# Fitting a nanobody to a charged sheet on a DUF1987 protein

How do you grip a surface where positive and negative charges sit side by side? This site, on a DUF1987 domain-containing protein from a Betaproteobacteria bacterium, is mostly β-strand, with arginines and glutamates mixed among a few hydrophobic side chains. A binder has to cover the greasy spots without stranding a charge.

Target: MKDLFIDATERTPAVRFRAESCELSLEGESYPEDVAAFYGDVIPVLESWSESDAVRIHVLVRLIYINSSSMKALYRIFDILDNGRELGKTVSIRWCYLVDDDVMQELGEDFKDRFPDLDLFLEVVE

Starting nanobody (VHH): QVQLQESGGGLVQAGGSLRLSCAASGNIFSYGLQGWYRQAPGKEREFVAAIFGESHTDYADSVKGRFTISRDNAKNTVYLQMNSLKPEDTAVYYCASQFSEYWGQGTQVTVSS

Computed backbone of the complex, before any changes:
């Protein structure tokens, strides 16, 4: 597995993956001009993690906006994580949302309902 | 720039206890991971424990039930309580923050039989 560090832009989140510690974060806003190009750099890293002998991953999701095309990519990311959990890996996901952000709170609840076996916990932040 | 300082290591007999502390210069009680790793001589560094947010924790199988990670946001400090120590726990213990980008210098823990 290799590290992945992508700086945030106005339209894309910061993405950080550290292979040594198996930590992934997505922070910021996601409405890239080319969703497939952006997430095409991210998804293979998680597929490699899922196929590896790694026994855990810790994930932070702290998005303040996400468009519908990015949602498909996020569902794919969560599906890869859930497949890893089904194979016996420990997967922990922290979904952070701002106290006034009902949209991101509801989205986190939707992911929790869609992936009920993932250890996804929602945390309000100020 | 966050600087991390481990303390609380030392020599202890098997079955004993130690409490490690990790103090930070900067705000590390954010939403990210706070964790402990260890490296025994001749081995790769391995995961010990992590805390997400206030109370979500994860532990390596080898330490479950014996070690407890906690944090004190007012003191900007993360703790590792180590009970029922075994010689196999002998290592340099490192704290890490923000996806392991910030590492301390390490504190030696030696468990004698």
């Amino acid at each position: 597995m290799k590290d992945l560090f992508i700086d945030a832009t106005e339209r894309t989140p910061a993405v950080r993956f550290r292979a040594e510690s198996c930590e992934l974060s997505l922070e910021g806003e996601s409405y890239p001009e080319d969703v497939a190009a952006f997430y095409g750099d991210v998804i293979p890293v998680l597929e490699s993690w899922s196929e590896s002998d790694a026994v855990r991953i810790h994930v932070l999701v702290r998005l303040i906006y996400i468009n519908s095309s990015s949602m498909k990519a996020l569902y794919r990311i969560f599906d890869i994580l859930d497949n890893g959990r089904e194979l016996g890996k420990t997967v922990s996901i922290r979904w952070c949302y701002l106290v006034d952000d009902d949209v991101m709170q509801e989205l986190g609840e939707d992911f929790k309902d869609r992936f009920p076996d993932l250890d996804l916990f929602l945390e309000v932040v100020e | 720039q966050v600087q991390l300082q481990e303390s609380g290591g030392g020599l202890v007999q098997a079955g004993g206890s130690l409490r490690l502390s990790c103090a930070a210069s900067g705000n590390i009680f954010s939403y990210g991971l706070q964790g402990w790793y260890r490296q025994a001589p001749g081995k790769e560094r391995e995961f010990v424990a992590a805390i997400f947010g206030e109370s979500h924790t994860d532990y390596a199988d080898s330490v479950k039930g014996r070690f407890t990670i906690s944090r004190d946001n007012a003191k900007n400090t993360v703790y590792l309580q180590m009970n029922s120590l075994k010689p196999e726990d002998t290592a340099v213990y490192y704290c890490a923050s923000q996806f392991s980008e910030y590492w301390g210098q390490g504190t030696q823990v030696t468990v004698s039989s």

All structures and binding effects here come from computation rather than experiment. Numbering runs sequentially along each chain, with no antibody scheme. Mutations are always in the nanobody, and each round is compared with the parent sequence, the best design up to that point.

## Round 1: L33R and G53V

This pair is predicted to impair binding. In the parent, CDR1 Leu33 rests against target Glu23 and His58, while CDR2 Gly53 grazes target Arg94 and Glu123. The variant cannot be placed reliably. Both replacements are bigger, so crowding is plausible, but neither can be singled out.

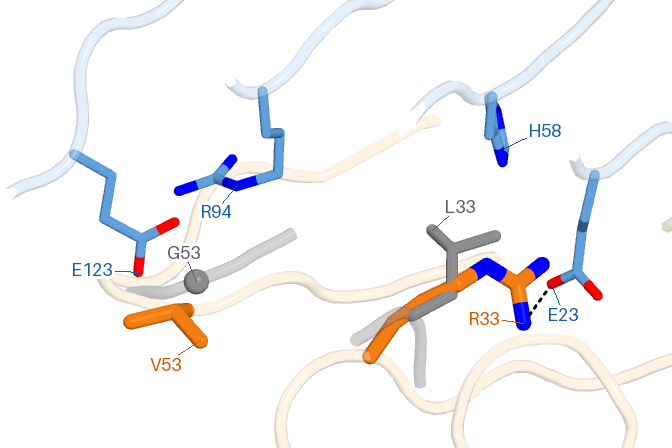
L33R and G53V near target Glu23, His58, Arg94 and Glu123, with old side chains gray, new ones orange and target residues blue. Only one of the repeated predictions is pictured each time, with dashes for its possible hydrogen bonds; the discussion ignores those that don't recur across predictions.

## Round 2: S30Q and H56Y

These mutations are expected to reduce affinity. CDR1 Ser30 only brushes target Arg94, whereas CDR2 His56 lies against target Phe121. Tyrosine would keep a ring there, but the variant's position is too uncertain to show what goes wrong.

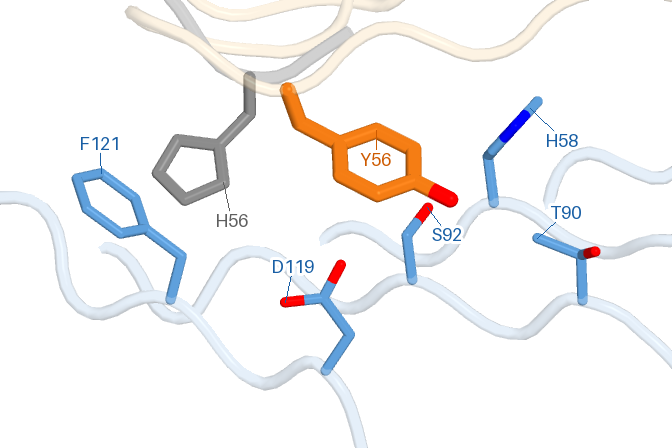
H56Y with target His58, Asp119 and Phe121.

## Round 3: F99S and E101L

Changing these CDR3 residues is predicted to impair binding. Nanobody Phe99 covers target Glu23, Leu24, Ser25 and Leu60, and its backbone hydrogen-bonds to target Arg18 and Glu23. Nanobody Glu101 forms a salt bridge with target Arg16. No dependable complex emerges, perhaps because both the ring and the charge are gone.

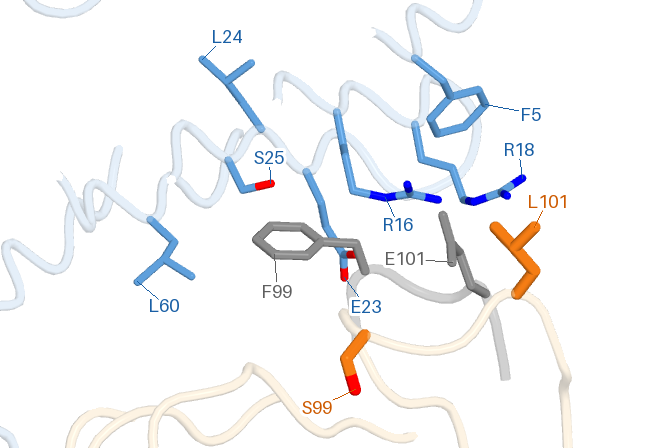
F99S and E101L overlaid on the parent's pose, near target Arg16, Arg18, Glu23 and Leu60.

## Round 4: G32R and F52L

Together, these are expected to enhance affinity. In CDR1, Gly32 hardly reaches target Arg94, but Arg32 makes a salt bridge with target Glu27, despite approaching the like charge of target Arg62. In CDR2, Phe52 touches target His58, Ser92, Arg94 and Phe121; the smaller Leu52 keeps only His58.

The salt bridge is an appealing explanation, though the leucine could also contribute. Both mutations enter the parent sequence.

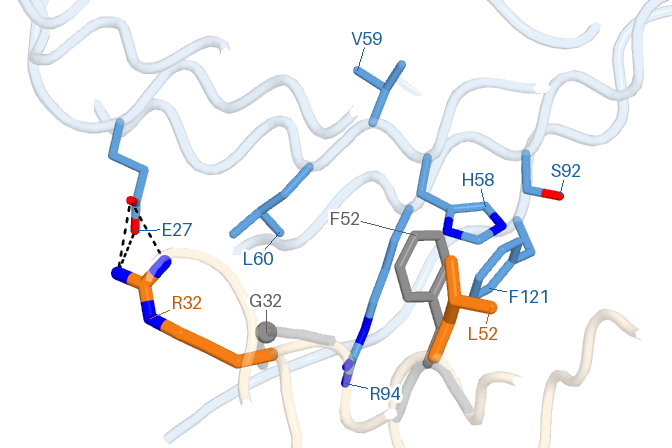
G32R and F52L with target Glu27, His58, Arg94 and Phe121.

## Round 5: L33Y and L52F

The prediction is that this pair impairs binding. Where nanobody Leu33 touches target His58, Tyr33 also contacts and hydrogen-bonds to target Glu23. Restored Phe52 adds target Arg94 to its His58 contact, and framework Tyr37 picks up target Ser21 and Glu23. These gains do not explain the outcome, a reminder that more contact need not mean a better fit.

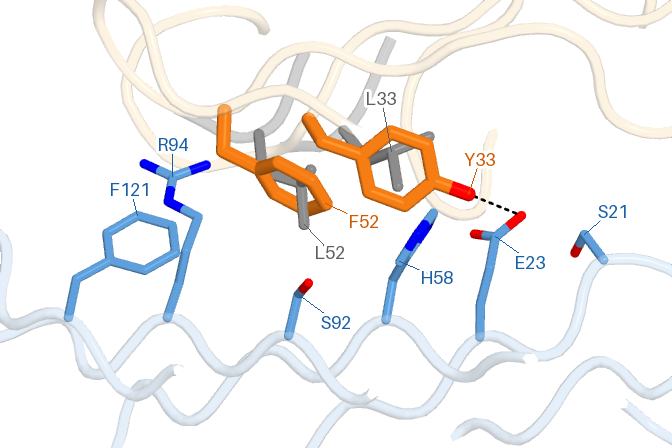
L33Y and L52F with target Ser21, Glu23, His58 and Arg94.

## Round 6: E54S and S100F

Here binding is predicted to be greatly impaired. CDR2 Glu54 skims target Glu123, and CDR3 Ser100 skims target Arg18. The variant has no trustworthy placement. A phenyl ring may be hard to fit in serine's polar surroundings, although losing the glutamate could matter too.

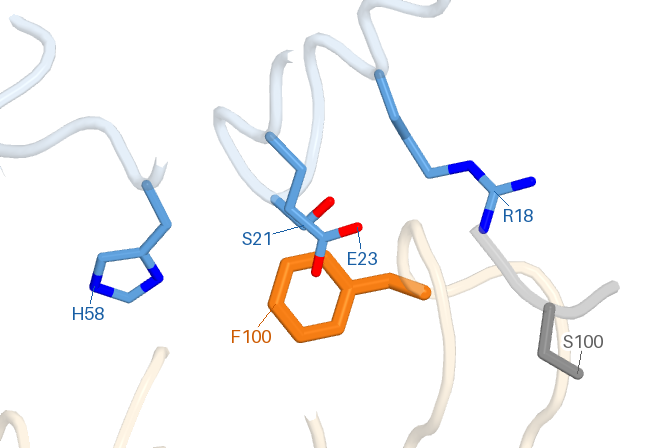
S100F overlaid on the parent's pose, near target Arg18, Ser21 and Glu23.

## Round 7: R32K and F99R

These substitutions are expected to reduce affinity sharply. Lysine keeps the charge that nanobody Arg32 offers target Glu27, but with shorter reach. Nanobody Phe99 lies against target Arg16 and Arg18 as well as Glu23 to Ser25, so an arginine there could meet repulsion. That remains an inference, since the binding mode is unresolved.

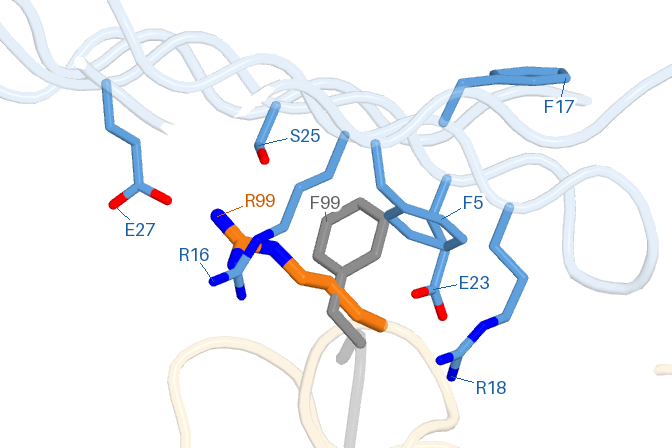
F99R overlaid on the parent's pose, near target Arg16, Arg18 and Glu23.

## Round 8: L33G

This single mutation is predicted to improve binding greatly. Nanobody Leu33 gives up its contact with target His58, and Gly33 makes only a glancing approach to target Arg94.

The contacts alone do not explain the gain. Removing the side chain may relieve crowding or let CDR1 settle differently, which would fit the poorer predictions for the pairs containing arginine or tyrosine here. Gly33 joins the parent sequence.

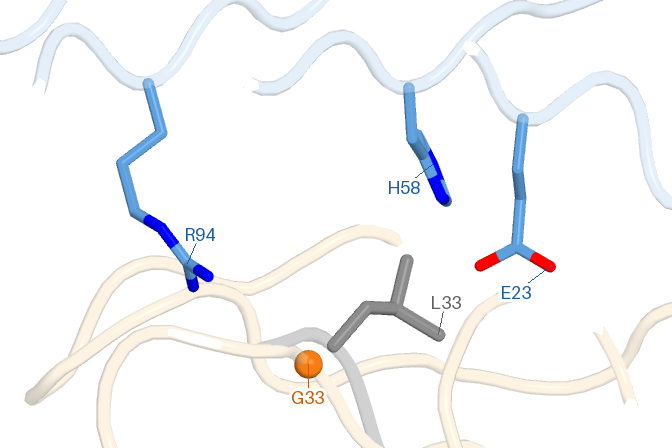
L33G with target Glu23, His58 and Arg94.

## Round 9: D58Y and Y59I

This CDR2 pair is expected to reduce affinity substantially. Nanobody Asp58 forms a salt bridge with target Arg56 and both touches and hydrogen-bonds to target His58, while nanobody Tyr59 has little contact with that arginine. The variant's orientation is uncertain, but losing the well-matched carboxylate seems the likelier cause.

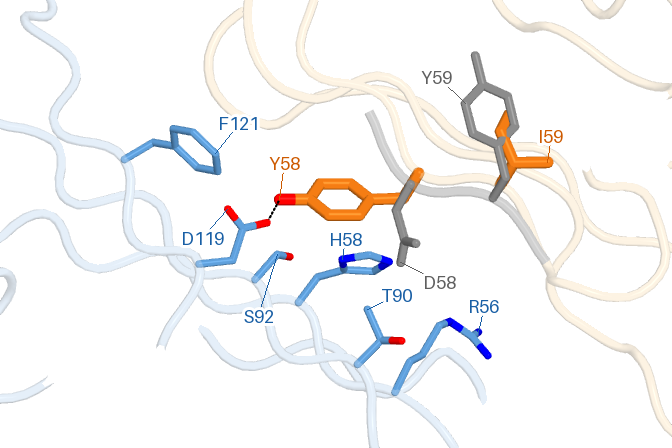
D58Y and Y59I with target Arg56 and His58.

## Round 10: H56Y and F99W

Enlarging both rings is predicted to impair binding. Nanobody Tyr56 keeps target Phe121 and adds Ser92, but loses histidine's hydrogen bond to target Asp119. Nanobody Trp99 extends to target His58, Val59 and Leu60 and hydrogen-bonds to the backbone of target Leu24 and His58, while giving up the Arg16 contact and the backbone bond to Arg18. The new interactions apparently do not repay those lost.

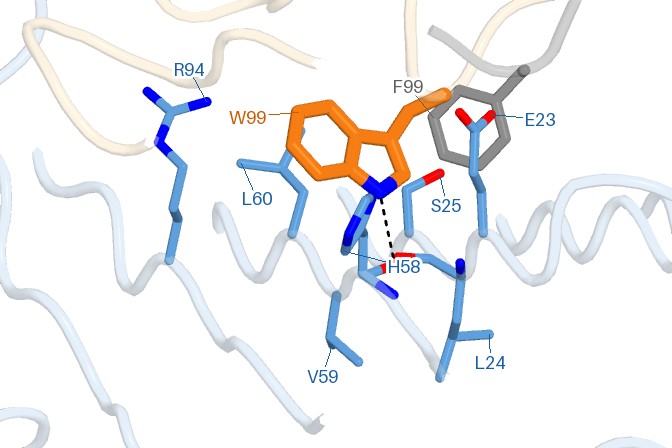
F99W with target Glu23, Leu24, His58, Val59 and Leu60.

## Round 11: E54D and F99Y

Although conservative, these mutations are expected to reduce affinity greatly. Nanobody Glu54 uses its backbone to hydrogen-bond to target Glu123, and aspartate would bring the negative charge closer to that backbone. Tyrosine adds a hydroxyl to the nanobody ring lying over target Leu24 and Ser25. Without a credible model of the complex, either could be responsible.

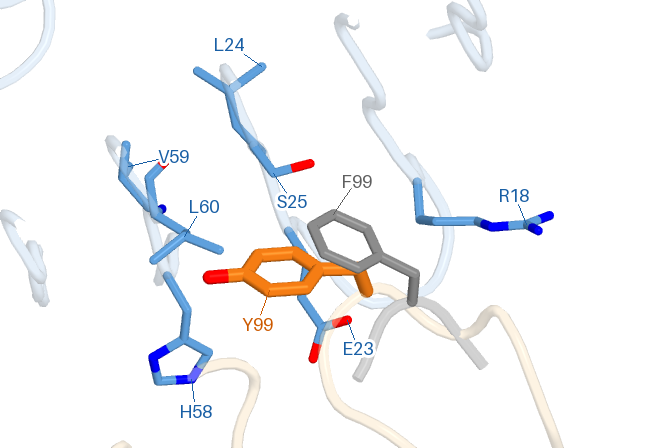
F99Y with target Arg18, Glu23, Leu24 and Ser25.

## Round 12: Q98N and F99Y

Binding is predicted to be severely impaired by this pair. CDR3 Gln98 leans on target Glu23, which the shorter asparagine may not reach, and the neighboring ring again gains a hydroxyl. The variant finds no clear position. Tyr99 is shared with the previous round, making it a suspect without isolating it.

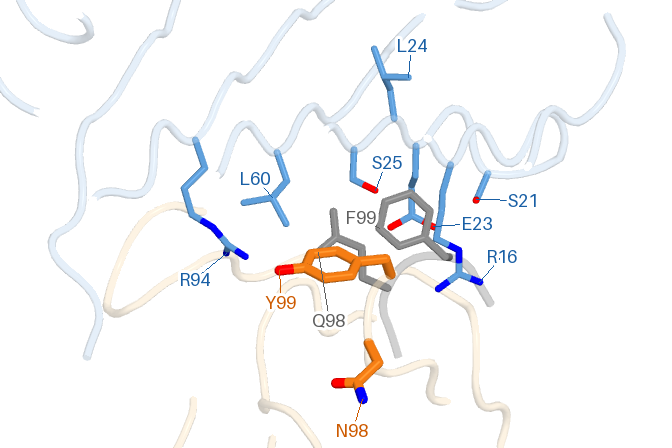
Q98N and F99Y overlaid on the parent's pose, near target Arg16, Glu23 and Leu24.

## Round 13: L52F and E54D

A large reduction in affinity is expected. Nanobody Phe52 touches only target His58, just as leucine does, and Asp54 loses the backbone bond to target Glu123. Farther away, nanobody Gln98 lets go of target Glu23, and Phe99 of target Arg16. This suggests that changes in CDR2 can shift the fit of CDR3.

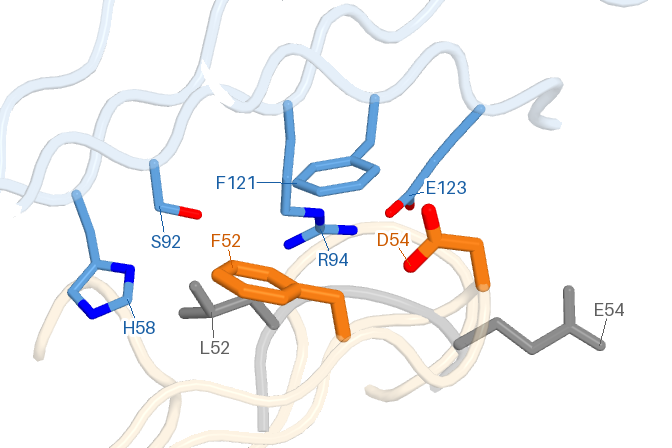
L52F and E54D with target His58, Arg94 and Glu123.

## Round 14: H56W and F99Y

These mutations are predicted to impair binding badly. Nanobody Trp56 keeps target Phe121 but loses the hydrogen bond to Asp119. Nanobody Tyr99, much like tryptophan earlier, reaches target His58, Val59 and Leu60 at the expense of Arg16 and Arg18. Nanobody Glu54 also loses its bond to target Glu123. New contacts from nanobody Tyr31 to target Glu27 and Cys96 do not appear to compensate.

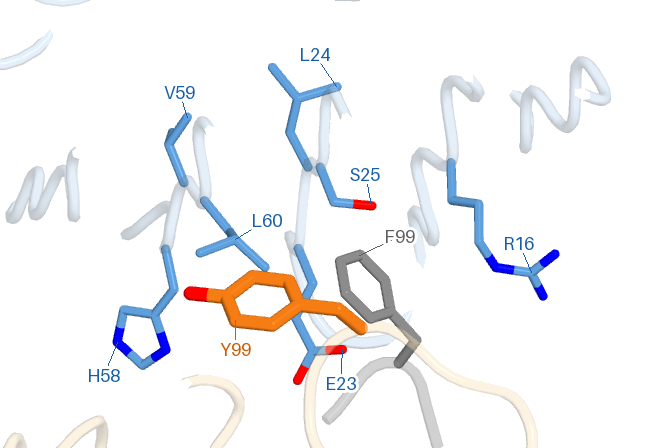
F99Y with target Arg16, Glu23, His58 and Leu60.

## Round 15: Q98R and E101Y

The expectation for this pair is sharply reduced affinity. Arginine might seem a good partner for target Glu23, which nanobody Gln98 touches, but replacing nanobody Glu101 removes the salt bridge to target Arg16. CDR3 also becomes more positive near the target's arginines, a possible reason that no convincing complex is predicted.

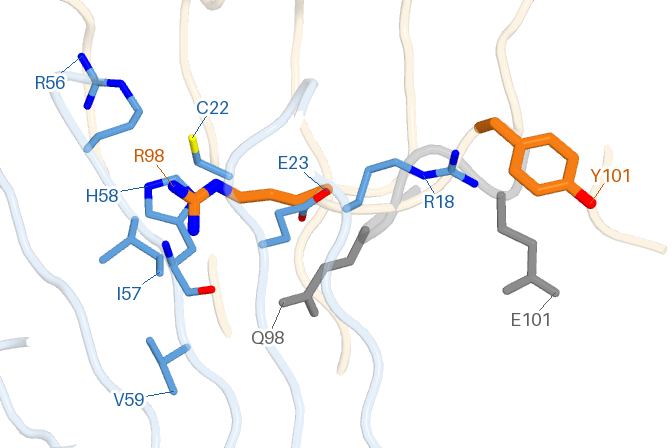
Q98R and E101Y overlaid on the parent's pose, near target Arg18, Glu23 and Arg56.

## Round 16: G53D

On its own, G53D is predicted to impair binding greatly. Nanobody Gly53 sits just within reach of target Arg94 and Glu123. Aspartate touches target Phe121 but puts its charge near Glu123, and the hydrogen bonds from nanobody Glu54 and His56 to target Glu123 and Asp119 both disappear. Repulsion probably disturbs the loop, and the earlier valine result hints that bulk may be unwelcome too.

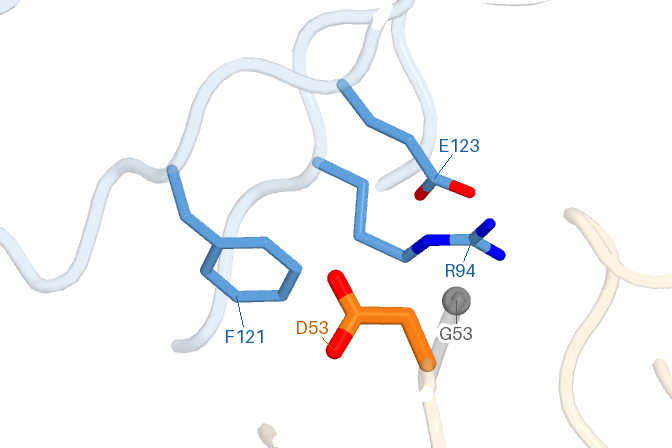
G53D with target Arg94, Phe121 and Glu123.

## Round 17: A50D and S100K

Adding these charges is expected to reduce affinity by a wide margin. CDR2 Ala50 lightly contacts target His58, and nanobody Ser100 sits at the edge of target Arg18, Ser21 and Glu23. The variant cannot be positioned with any certainty. Either small residue may occupy a space that suits a larger, charged group poorly.

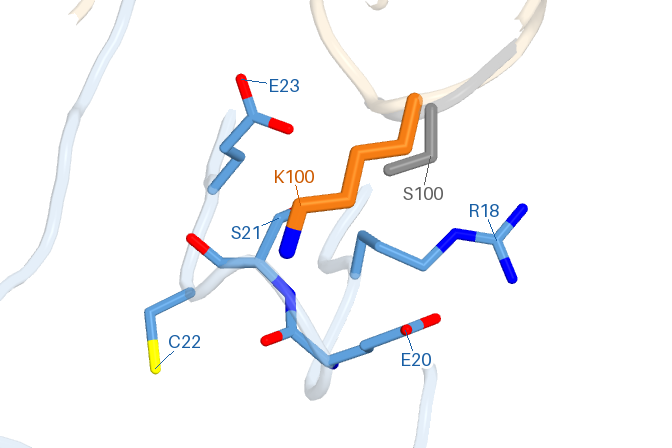
S100K overlaid on the parent's pose, near target Arg18, Ser21 and Glu23.

## Round 18: Q34D and Q98D

This pair is predicted to improve binding. Position 34 in CDR1 has no lasting target contact before or after, and nanobody Asp98 drops glutamine's contact with target Glu23. Meanwhile, nanobody Arg32 gains target Leu60, and Tyr37 touches target Ser21 and hydrogen-bonds to Glu23. Nanobody Phe99 loses target Arg16 and its backbone bond to Glu23.

The benefit seems indirect, perhaps through loop shape or overall charge, and cannot be assigned to either aspartate. Both are kept.

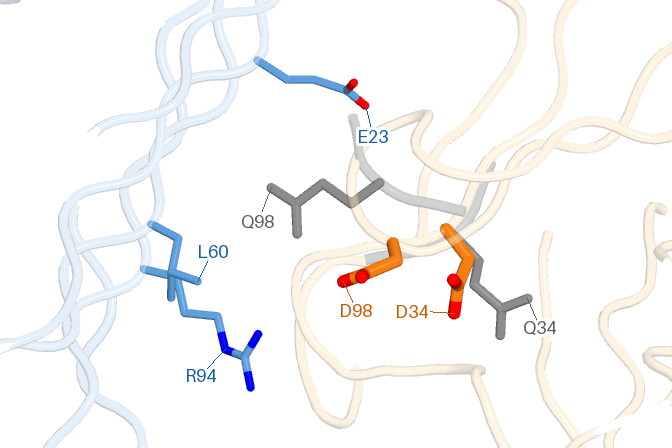
Q34D and Q98D with target Glu23, Leu60 and Arg94.

## What this target wants from a binder

The best design carries G32R, L33G, Q34D, F52L and Q98D. Its interface is modelled with confidence, and it is predicted to bind far better than the starting nanobody.

Final sequence: QVQLQESGGGLVQAGGSLRLSCAASGNIFSYRGDGWYRQAPGKEREFVAAILGESHTDYADSVKGRFTISRDNAKNTVYLQMNSLKPEDTAVYYCASDFSEYWGQGTQVTVSS

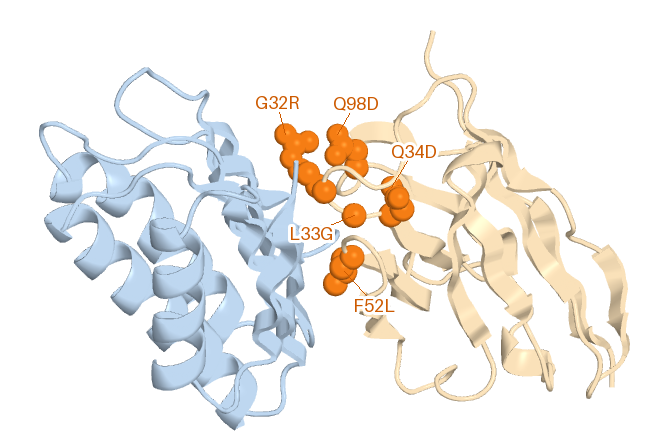
The final complex, with the target pale blue, the nanobody pale orange and side chains that differ from the start as orange spheres.

The predictions favor well-placed charge pairs: nanobody Arg32 with target Glu27, Asp58 with target Arg56, and Glu101 with a target arginine, Arg18 in the final model. They favor phenylalanine at nanobody position 99, over target Glu23 to Ser25 and Leu60, and histidine at 56, which serves both target Phe121 and Asp119. Nanobody Tyr31, Tyr37 and Phe47 add aromatic contacts, while Ser100 and the Glu54 backbone supply hydrogen bonds. Leu52 and the aspartates at 34 and 98 belong to the favored set, though most of these preferences rest on paired mutations.

The clearest evidence is for glycine over leucine at nanobody position 33, and glycine over aspartate at 53, beside target Glu123. The predictions also argue against larger rings at 52, 56 and 99, bulky residues at 100, and giving up the existing salt bridges. On this surface, they favor leaving room for the polar partners to meet over simply adding contact.